Biochemist: The target is the periplasmic substrate-binding protein of an ABC transporter from Rhodoplanes sp. Z2-YC6860: MFSSRGIIMAGNLNVMASVAFKGLLERFEPEFRQSTGFVFAPVYAPAGTVVKRIRTGATADVVVVTPETMKLLIDEGLAMAGSERNIATSVVGVAVRTGAPRPKIATPDDVRTALIAAKSVAYTDPSTGAASGVHFVQLLERFGIADAVKAKAKLGDGGPVAEFVARGEAEIAIQQLCEHMLVPGVDVVGPLPDELNKTTVFTAGVTRSAAAPDEGAALIKLLLAPHVRAAMPSHGLTPV

The starting binder is a nanobody: EVQLVESGGGLVQAGGSLRLSCVASGITSSLGFVAWYRQPPGNERDWVATIVGSRTVYADSVKGRFTVSRDNAKNTLYLQMNSLEPEDTATYYCWDALRRIWGQGTLVTVSS

Modelled complex:
């Protein structure tokens, strides 16, 4: 006989994560809820925005950011030292609207030429601390075309920038491959060449302010479980 | 329409080798992100390997025995399987992460 008081309101696990993890978290939330009674309350933001929000008093139980950002949070006493685990990696890729001509991106010269020729380029504002945006601006400087591309830029705040491309607001999008895959209506051309690319590591950790630190640790354990790791390539992530 | 077709499966004795192919048709550019999966009889699909650009990543159970490669001129991905074990018996699938398309699969049976 089940009492009506036997249904305990499930907690919300507050997760601040790179949008790179949106697909993976959504897929595994039903399992997390079944095992813990908690659901995710995600906020998707770039690593620099996560740091800023946590510094100014925003609460989270778990953050999924880069190792450098995680180190900043730990050094400032905002994340629990020893809770951090590397989860997955990703690479930067190129997306265009479905059916649009696909630029050649096989060589650095191909990429430089494509960026010069594009009428508009969408990428994440590097001031947000997003790994792909920071990396891309460094590439533009190496190519000597930063001013030209910035003049035709469509800057994102941390969401999937291929959405600008799907809506016809930009011609080319530059972001992590896994983030392009979240967006219907785009073709992903492929990854940037190895000479130009950068592997981004995503690190999960429990915050000092966590209201549910045990459930935060349970999420990190779930992300490292063999069956979740097996699913990661299907979300454009490579398990560590 | 884009299609992936796996081939090269068959019966092989333990310790043997087999090379699987995944040919893309209806595509105008090379595959950018592809993974190999396998489904043992009566089990879920397990990830085997991923190739993205010059990077390859393997499941621990196949590392050192399996190699993924790509022939861009033929729009073909390969899975070279060496030192096969009975536990490698499965239907093998390639998956195009960029187009979210699965192949039909090719059966590999490893006898002891």
């Amino acid at each position: 006989m089940f009492s009506s008081r036997g249904i305990i309101m499930a907690g919300n696990l507050n997760v601040m994560a790179s949008v790179a993890f949106k697909g993976l978290l959504e897929r595994f939330e039903p399992e997390f809820r079944q095992s813990t009674g908690f659901v995710f309350a995600p906020v998707y933001a770039p690593a620099g925005t996560v740091v800023k929000r946590i510094r100014t008093g925003a609460t989270a139980d778990v953050v999924v950011v880069t190792p450098e950002t995680m180190k900043l949070l730990i050094d400032e006493g905002l994340a629990m030292a020893g809770s951090e685990r590397n989860i997955a990696t990703s690479v930067v890729g190129v997306a265009v609207r479905t059916g649009a001509p696909r630029p050649k991106i096989a060589t650095p010269d191909d990429v430089r030429t494509a960026l010069i020729a594009a009428k508009s380029v969408a990428y994440t504002d590097p001031s947000t601390g997003a790994a792909s945006g920071v990396h891309f601006v460094q590439l533009l400087e190496r190519f000597g075309i930063a001013d030209a591309v910035k003049a035709k830029a469509k800057l994102g705040d941390g969401g999937p920038v291929a959405e600008f491309v799907a809506r016809g607001e930009a011609e080319i999008a530059i972001q992590q491959l896994c983030e392009h895959m979240l967006v219907p209506g785009v073709d992903v051309v492929g990854p940037l060449p190895d000479e130009l690319n950068k592997t981004t590591v995503f690190t999960a950790g429990v915050t000092r302010s966590a209201a549910a630190p045990d459930e935060g640790a349970a999420l990190i354990k779930l992300l490292l479980a063999p069956h979740v790791r097996a699913a990661m390539p299907s979300h454009g992530l490579t398990p560590v | 329409e884009v299609q992936l077709v796996e081939s090269g499966g068959g019966l092989v004795q333990a310790g043997g080798s087999l090379r699987l192919s995944c040919v893309a048709s209806g595509i105008t550019s090379s595959l950018g992100f592809v993974a190999w999966y396998r489904q043992p009889p009566g089990n879920e699909r397990d990830w085997v390997a991923t190739i993205v650009g010059s990077r390859t990543v393997y499941a621990d159970s196949v590392k050192g025995r399996f190699t993924v490669s790509r022939d861009n001129a033929k729009n073909t991905l390969y899975l070279q399987m060496n030192s096969l074990e009975p536990e490698d018996t499965a239907t093998y699938y390639c998956w195009d992460a960029l187009r979210r398309i699965w192949g039909q699969g090719t059966l590999v049976t490893v006898s002891s």

Structural biologist: All structures and binding changes here are computed predictions, not lab measurements.

Biochemist: Numbering each chain sequentially, take the binder's A97K. Stronger or weaker binding?

Structural biologist: Weaker, as predicted. Ala97 in CDR3 rests against the target's Met181, while the lysine variant has no reliable placement. A long, charged side chain may be unwelcome beside that methionine.

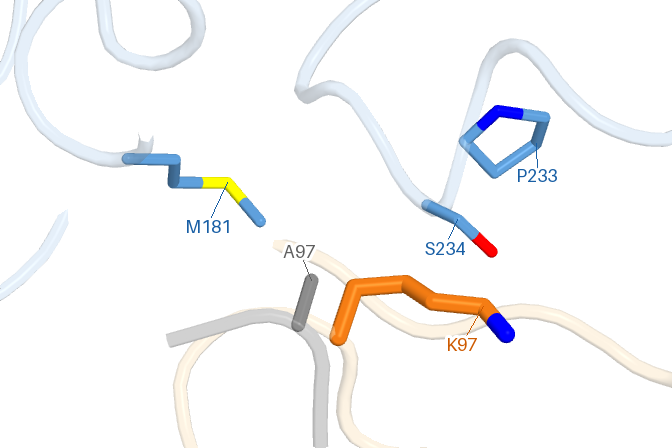
A97K near the target's Met181, Pro233 and Ser234, with the old side chain gray, the new one orange and target residues blue. In every panel, a dashed line is a polar contact in that particular model; the text counts only contacts that most of the models share.

Biochemist: Does F33L/L98H give better affinity than the baseline?

Structural biologist: No, poorer predicted affinity. Phe33 in CDR1 lies against the target's Leu177, Pro233 and Gly236, and Leu98 in CDR3 against its Val188. Both substitutions could erode nonpolar packing, but the variant's position is uncertain and their effects aren't separated here.

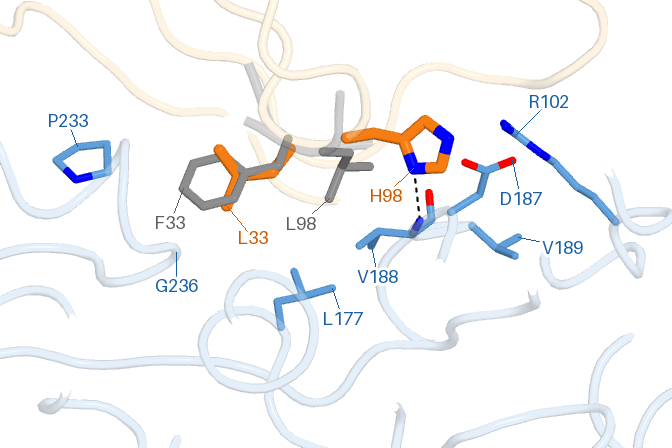
F33L/L98H with target residues including Leu177, Val188, Pro233 and Gly236.

Biochemist: Does the nanobody bind better with F33K?

Structural biologist: No, it's predicted to bind worse, and no dependable arrangement emerges. Lysine would replace an aromatic ring with a charge on that nonpolar patch, which is probably costly.

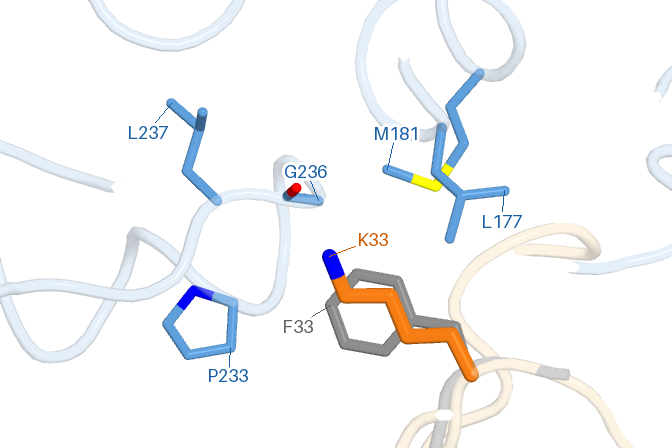
F33K laid onto the earlier design's pose, near the target's Leu177, Pro233 and Gly236.

Biochemist: I'm worried V34M might wreck binding. Should I be?

Structural biologist: No, predicted binding is about unchanged. Neither side chain at this CDR1 position consistently touches the target. The binder's Ser30 gains a hydrogen bond to the target's Val189 backbone without evident benefit, so the starting design remains the baseline.

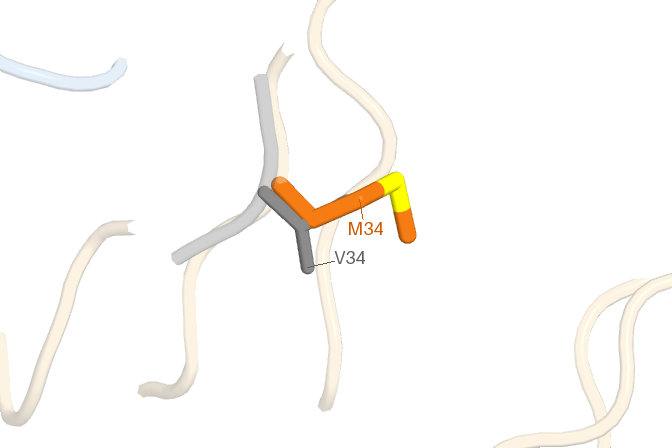
V34M, with no target residue close enough to draw.

Biochemist: Were the binder to carry V57L, how would it fare?

Structural biologist: Better, by prediction, so this becomes the baseline. Both residues at this CDR2 position meet the target's Thr238, while the binder's Trp47 and Trp95 lose contact with the target's Pro233. The contacts don't explain the gain.

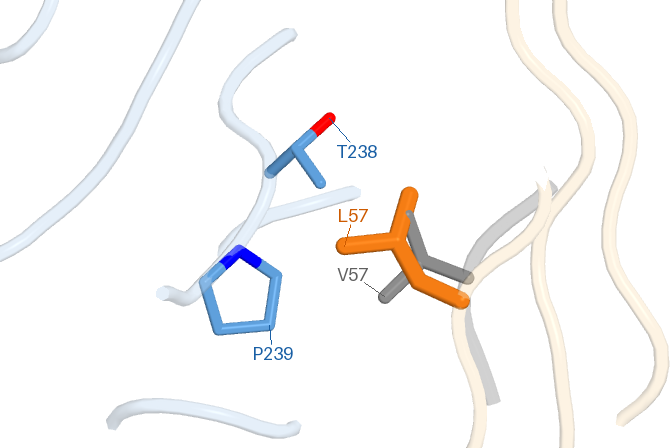
V57L beside the target's Thr238 and Pro239.

Biochemist: Is L57K worse at binding than that baseline?

Structural biologist: Yes, it's predicted to be far worse. Leucine sits against the target's Thr238, whereas the lysine variant can't be placed with confidence. The site seems to prefer an uncharged, branched side chain.

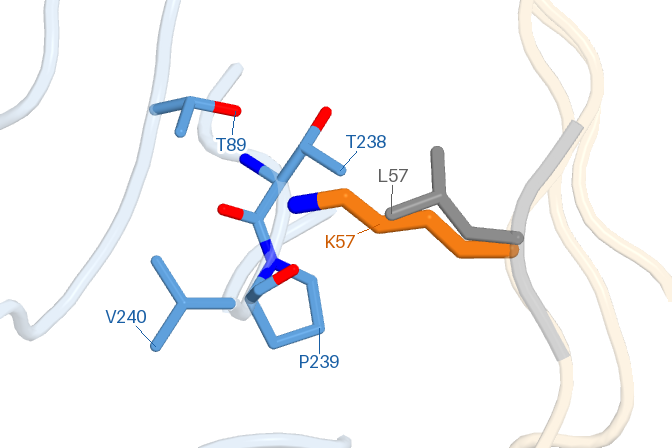
L57K laid onto the earlier design's pose, near the target's Thr89, Thr238, Pro239 and Val240.

Biochemist: Pick the word for G32I: stronger or weaker?

Structural biologist: Much weaker, in the prediction. Gly32 in CDR1 only grazes the target's Pro191, and isoleucine leaves the binding geometry unresolved. The loop may need glycine's small size or backbone freedom.

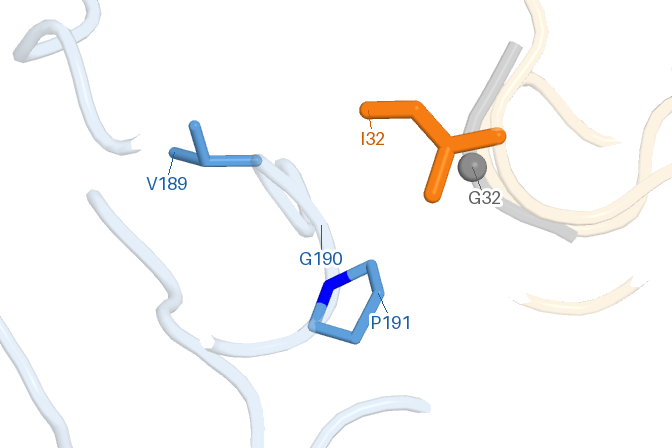
G32I near the target's Val189, Gly190 and Pro191.

Biochemist: Does R55Y improve affinity?

Structural biologist: No, modelled affinity is poorer. In the baseline, Arg55 in CDR2 hydrogen-bonds to the target's Thr89. Tyrosine instead leans on the target's Val91 and Thr199, and the binder's Val52 picks up the target's Pro191. That packing apparently doesn't make up for the lost polar contact.

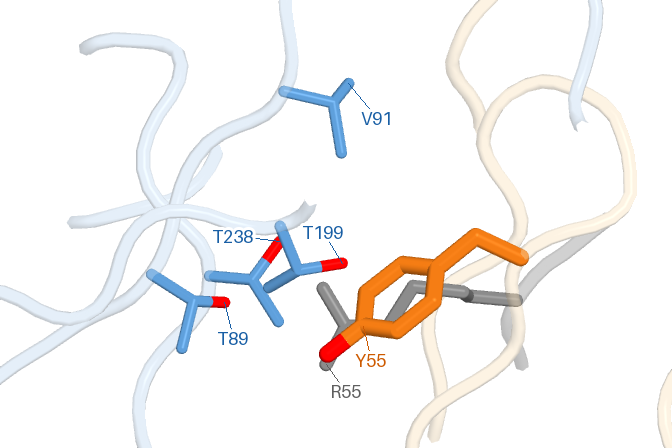
R55Y among the target's Thr89, Val91, Thr199 and Thr238.

Biochemist: Is binding better with T28E/S54K?

Structural biologist: No, it's predicted to be about the same, so neither is kept. Residue 28 in CDR1 just brushes the target's Arg102 either way. Ser54 in CDR2 hydrogen-bonds to the target's Asp194 through both backbone and side chain. Lysine keeps the backbone bond and lies against the aspartate, perhaps an even trade.

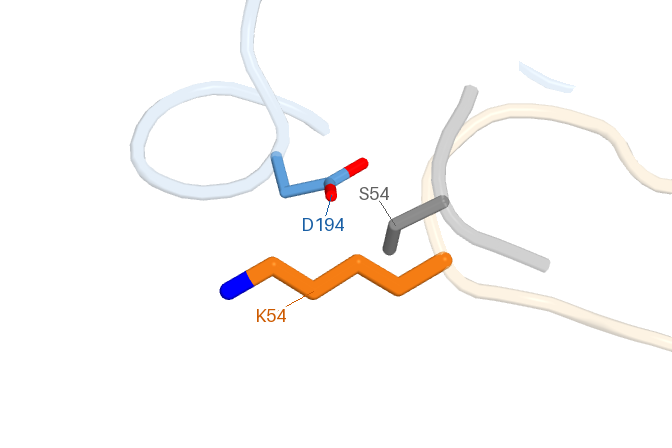
S54K beside the target's Asp194.

Biochemist: Should I worry about F33L alone?

Structural biologist: Yes, binding is predicted to worsen. Leucine still reaches the target's Pro233 and Gly236 but loses Leu177, suggesting the larger ring is needed to span the patch. Elsewhere, the binder's Arg55 gains packing against the target's Thr89, and the binder's Ser54 loses a hydrogen bond to Asp194.

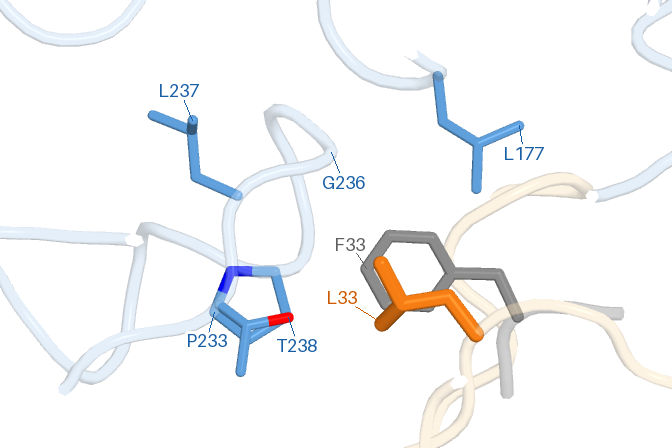
F33L with target residues including Leu177, Pro233 and Gly236.

Biochemist: How would a binder carrying G53N fare?

Structural biologist: It's expected to do better, and becomes the baseline. Gly53 in CDR2 scarcely reaches the target's Pro191 and Asp194. Asparagine nestles against both and hydrogen-bonds to Asp194 and the target's Leu192 backbone. Its short, neutral amide appears to fill unused space while satisfying nearby polar groups.

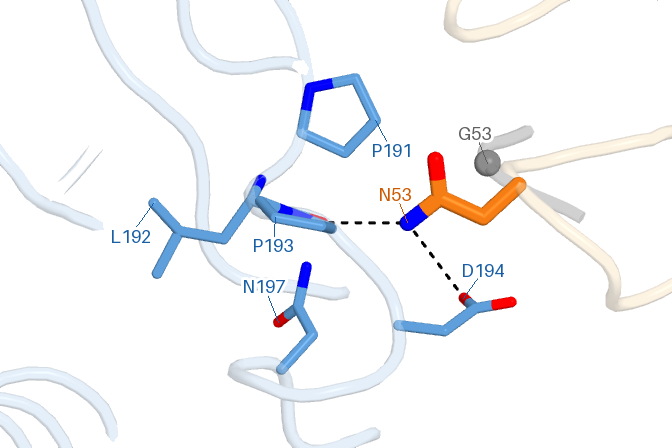
G53N with target residues including Pro191, Leu192 and Asp194.

Biochemist: Is G32I/T50E worse than this baseline?

Structural biologist: Yes, far worse in the prediction. Ile32 presses on the target's Pro191, which glycine only skims, while Glu50 in CDR2 loses threonine's contact with the target's Thr238. The binder shifts: its Ser29 reaches the target's Ile105 and Val189, and its Val52 reaches Pro233, but its framework residues Tyr37 and Trp47 let go of the target's Ala230. G32I already does badly alone, so glutamate's share is unclear.

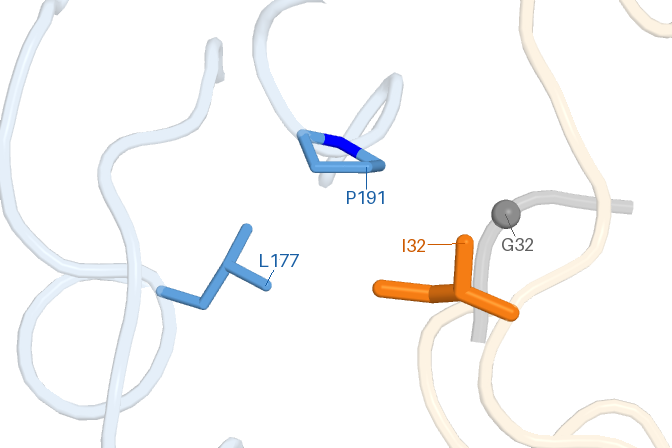
G32I near the target's Leu177 and Pro191.

Biochemist: And G32K: stronger or weaker?

Structural biologist: Predicted weaker. Lysine makes fuller contact with the target's Pro191, the binder's Arg100 gains the target's Met181, and the binder's Arg99 no longer sits near the like-charged target Arg102. These look helpful, so they don't explain the loss. As with isoleucine, giving up glycine may itself be the cost.

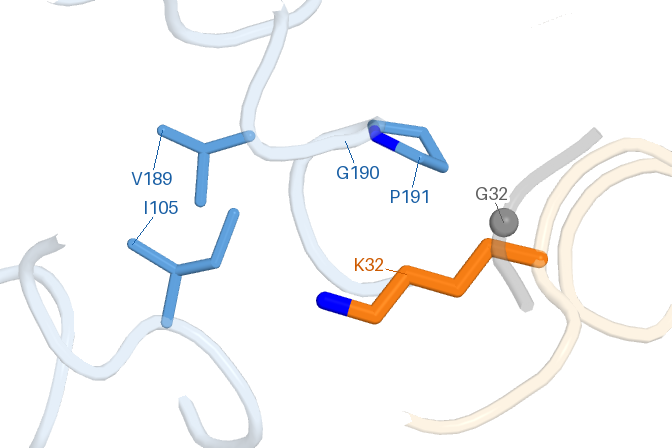
G32K near the target's Ile105, Val189, Gly190 and Pro191.

Biochemist: Does S54R give better affinity?

Structural biologist: No, poorer computed affinity. Arginine lies against the target's Asp194 and forms a salt bridge, but serine's hydrogen bonds disappear, as does the binder's Tyr37 packing against the target's Ala230. Lysine keeps the backbone bond and is tolerated alongside T28E, so that bond may matter more than charge pairing.

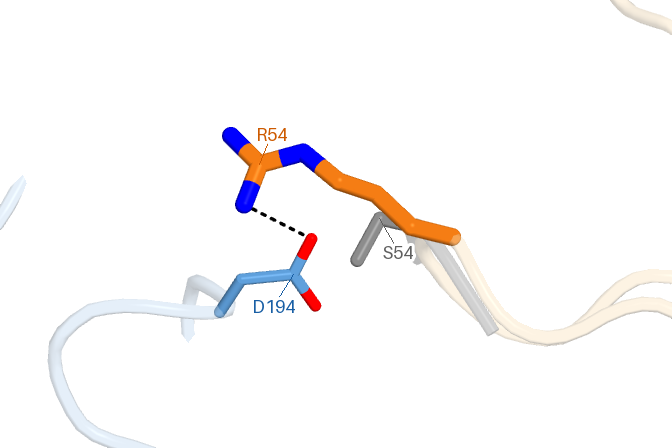
S54R beside the target's Asp194.

Biochemist: Does the nanobody bind better with T56V/L57V?

Structural biologist: Yes, it's predicted to bind far better, and both substitutions are kept. Residue 56 in CDR2 has no lasting target contact before or after, and residue 57, back to valine, still meets the target's Thr238. The binder's Leu98 gains contact with the target's Gly190. That hardly explains so large a gain, and neither substitution is isolated on this baseline.

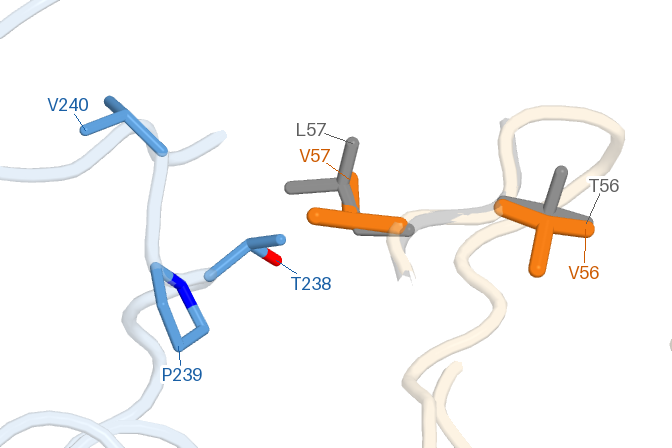
T56V/L57V near the target's Thr238, Pro239 and Val240.

Biochemist: Which design is best overall?

Structural biologist: That one, which differs from the start by G53N/T56V and is predicted to bind far better, with a confidently modelled interface: EVQLVESGGGLVQAGGSLRLSCVASGITSSLGFVAWYRQPPGNERDWVATIVNSRVVYADSVKGRFTVSRDNAKNTLYLQMNSLEPEDTATYYCWDALRRIWGQGTLVTVSS

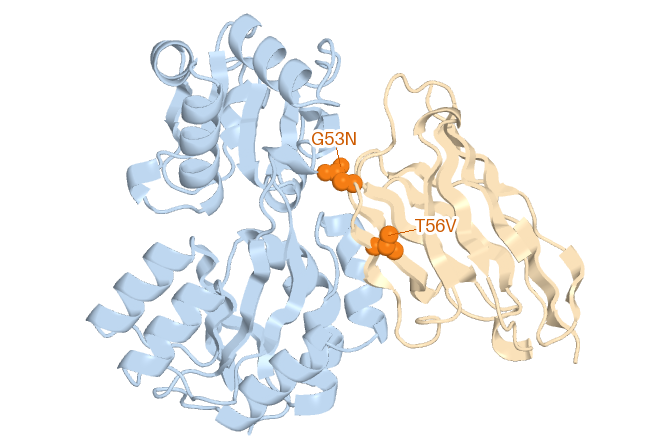
The whole final complex, with the target pale blue, the binder pale orange and the G53N/T56V side chains as orange spheres.

Biochemist: So what does this target want from a binder?

Structural biologist: The predictions favor nonpolar packing beside well-placed hydrogen bonds. The binder's aromatic Phe33 spans the target's Leu177, Pro233 and Gly236, and its aliphatic Leu98 covers Leu177, Val188 and Gly190. Its framework Tyr37 and Trp47, never varied, hold the target's Ala230.

In CDR2, they favor small polar Asn53 and Ser54 at the target's Asp194, Arg55 bonding to the target's Thr89, and uncharged Thr50 and Val57 against the target's Thr238, with Val56 alongside. They disfavor replacing the binder's Gly32 with bulky residues, shrinking Phe33, putting lysine at 33 or 57, and trading the hydrogen bonds at 54 and 55 for arginine's salt bridge or tyrosine's packing.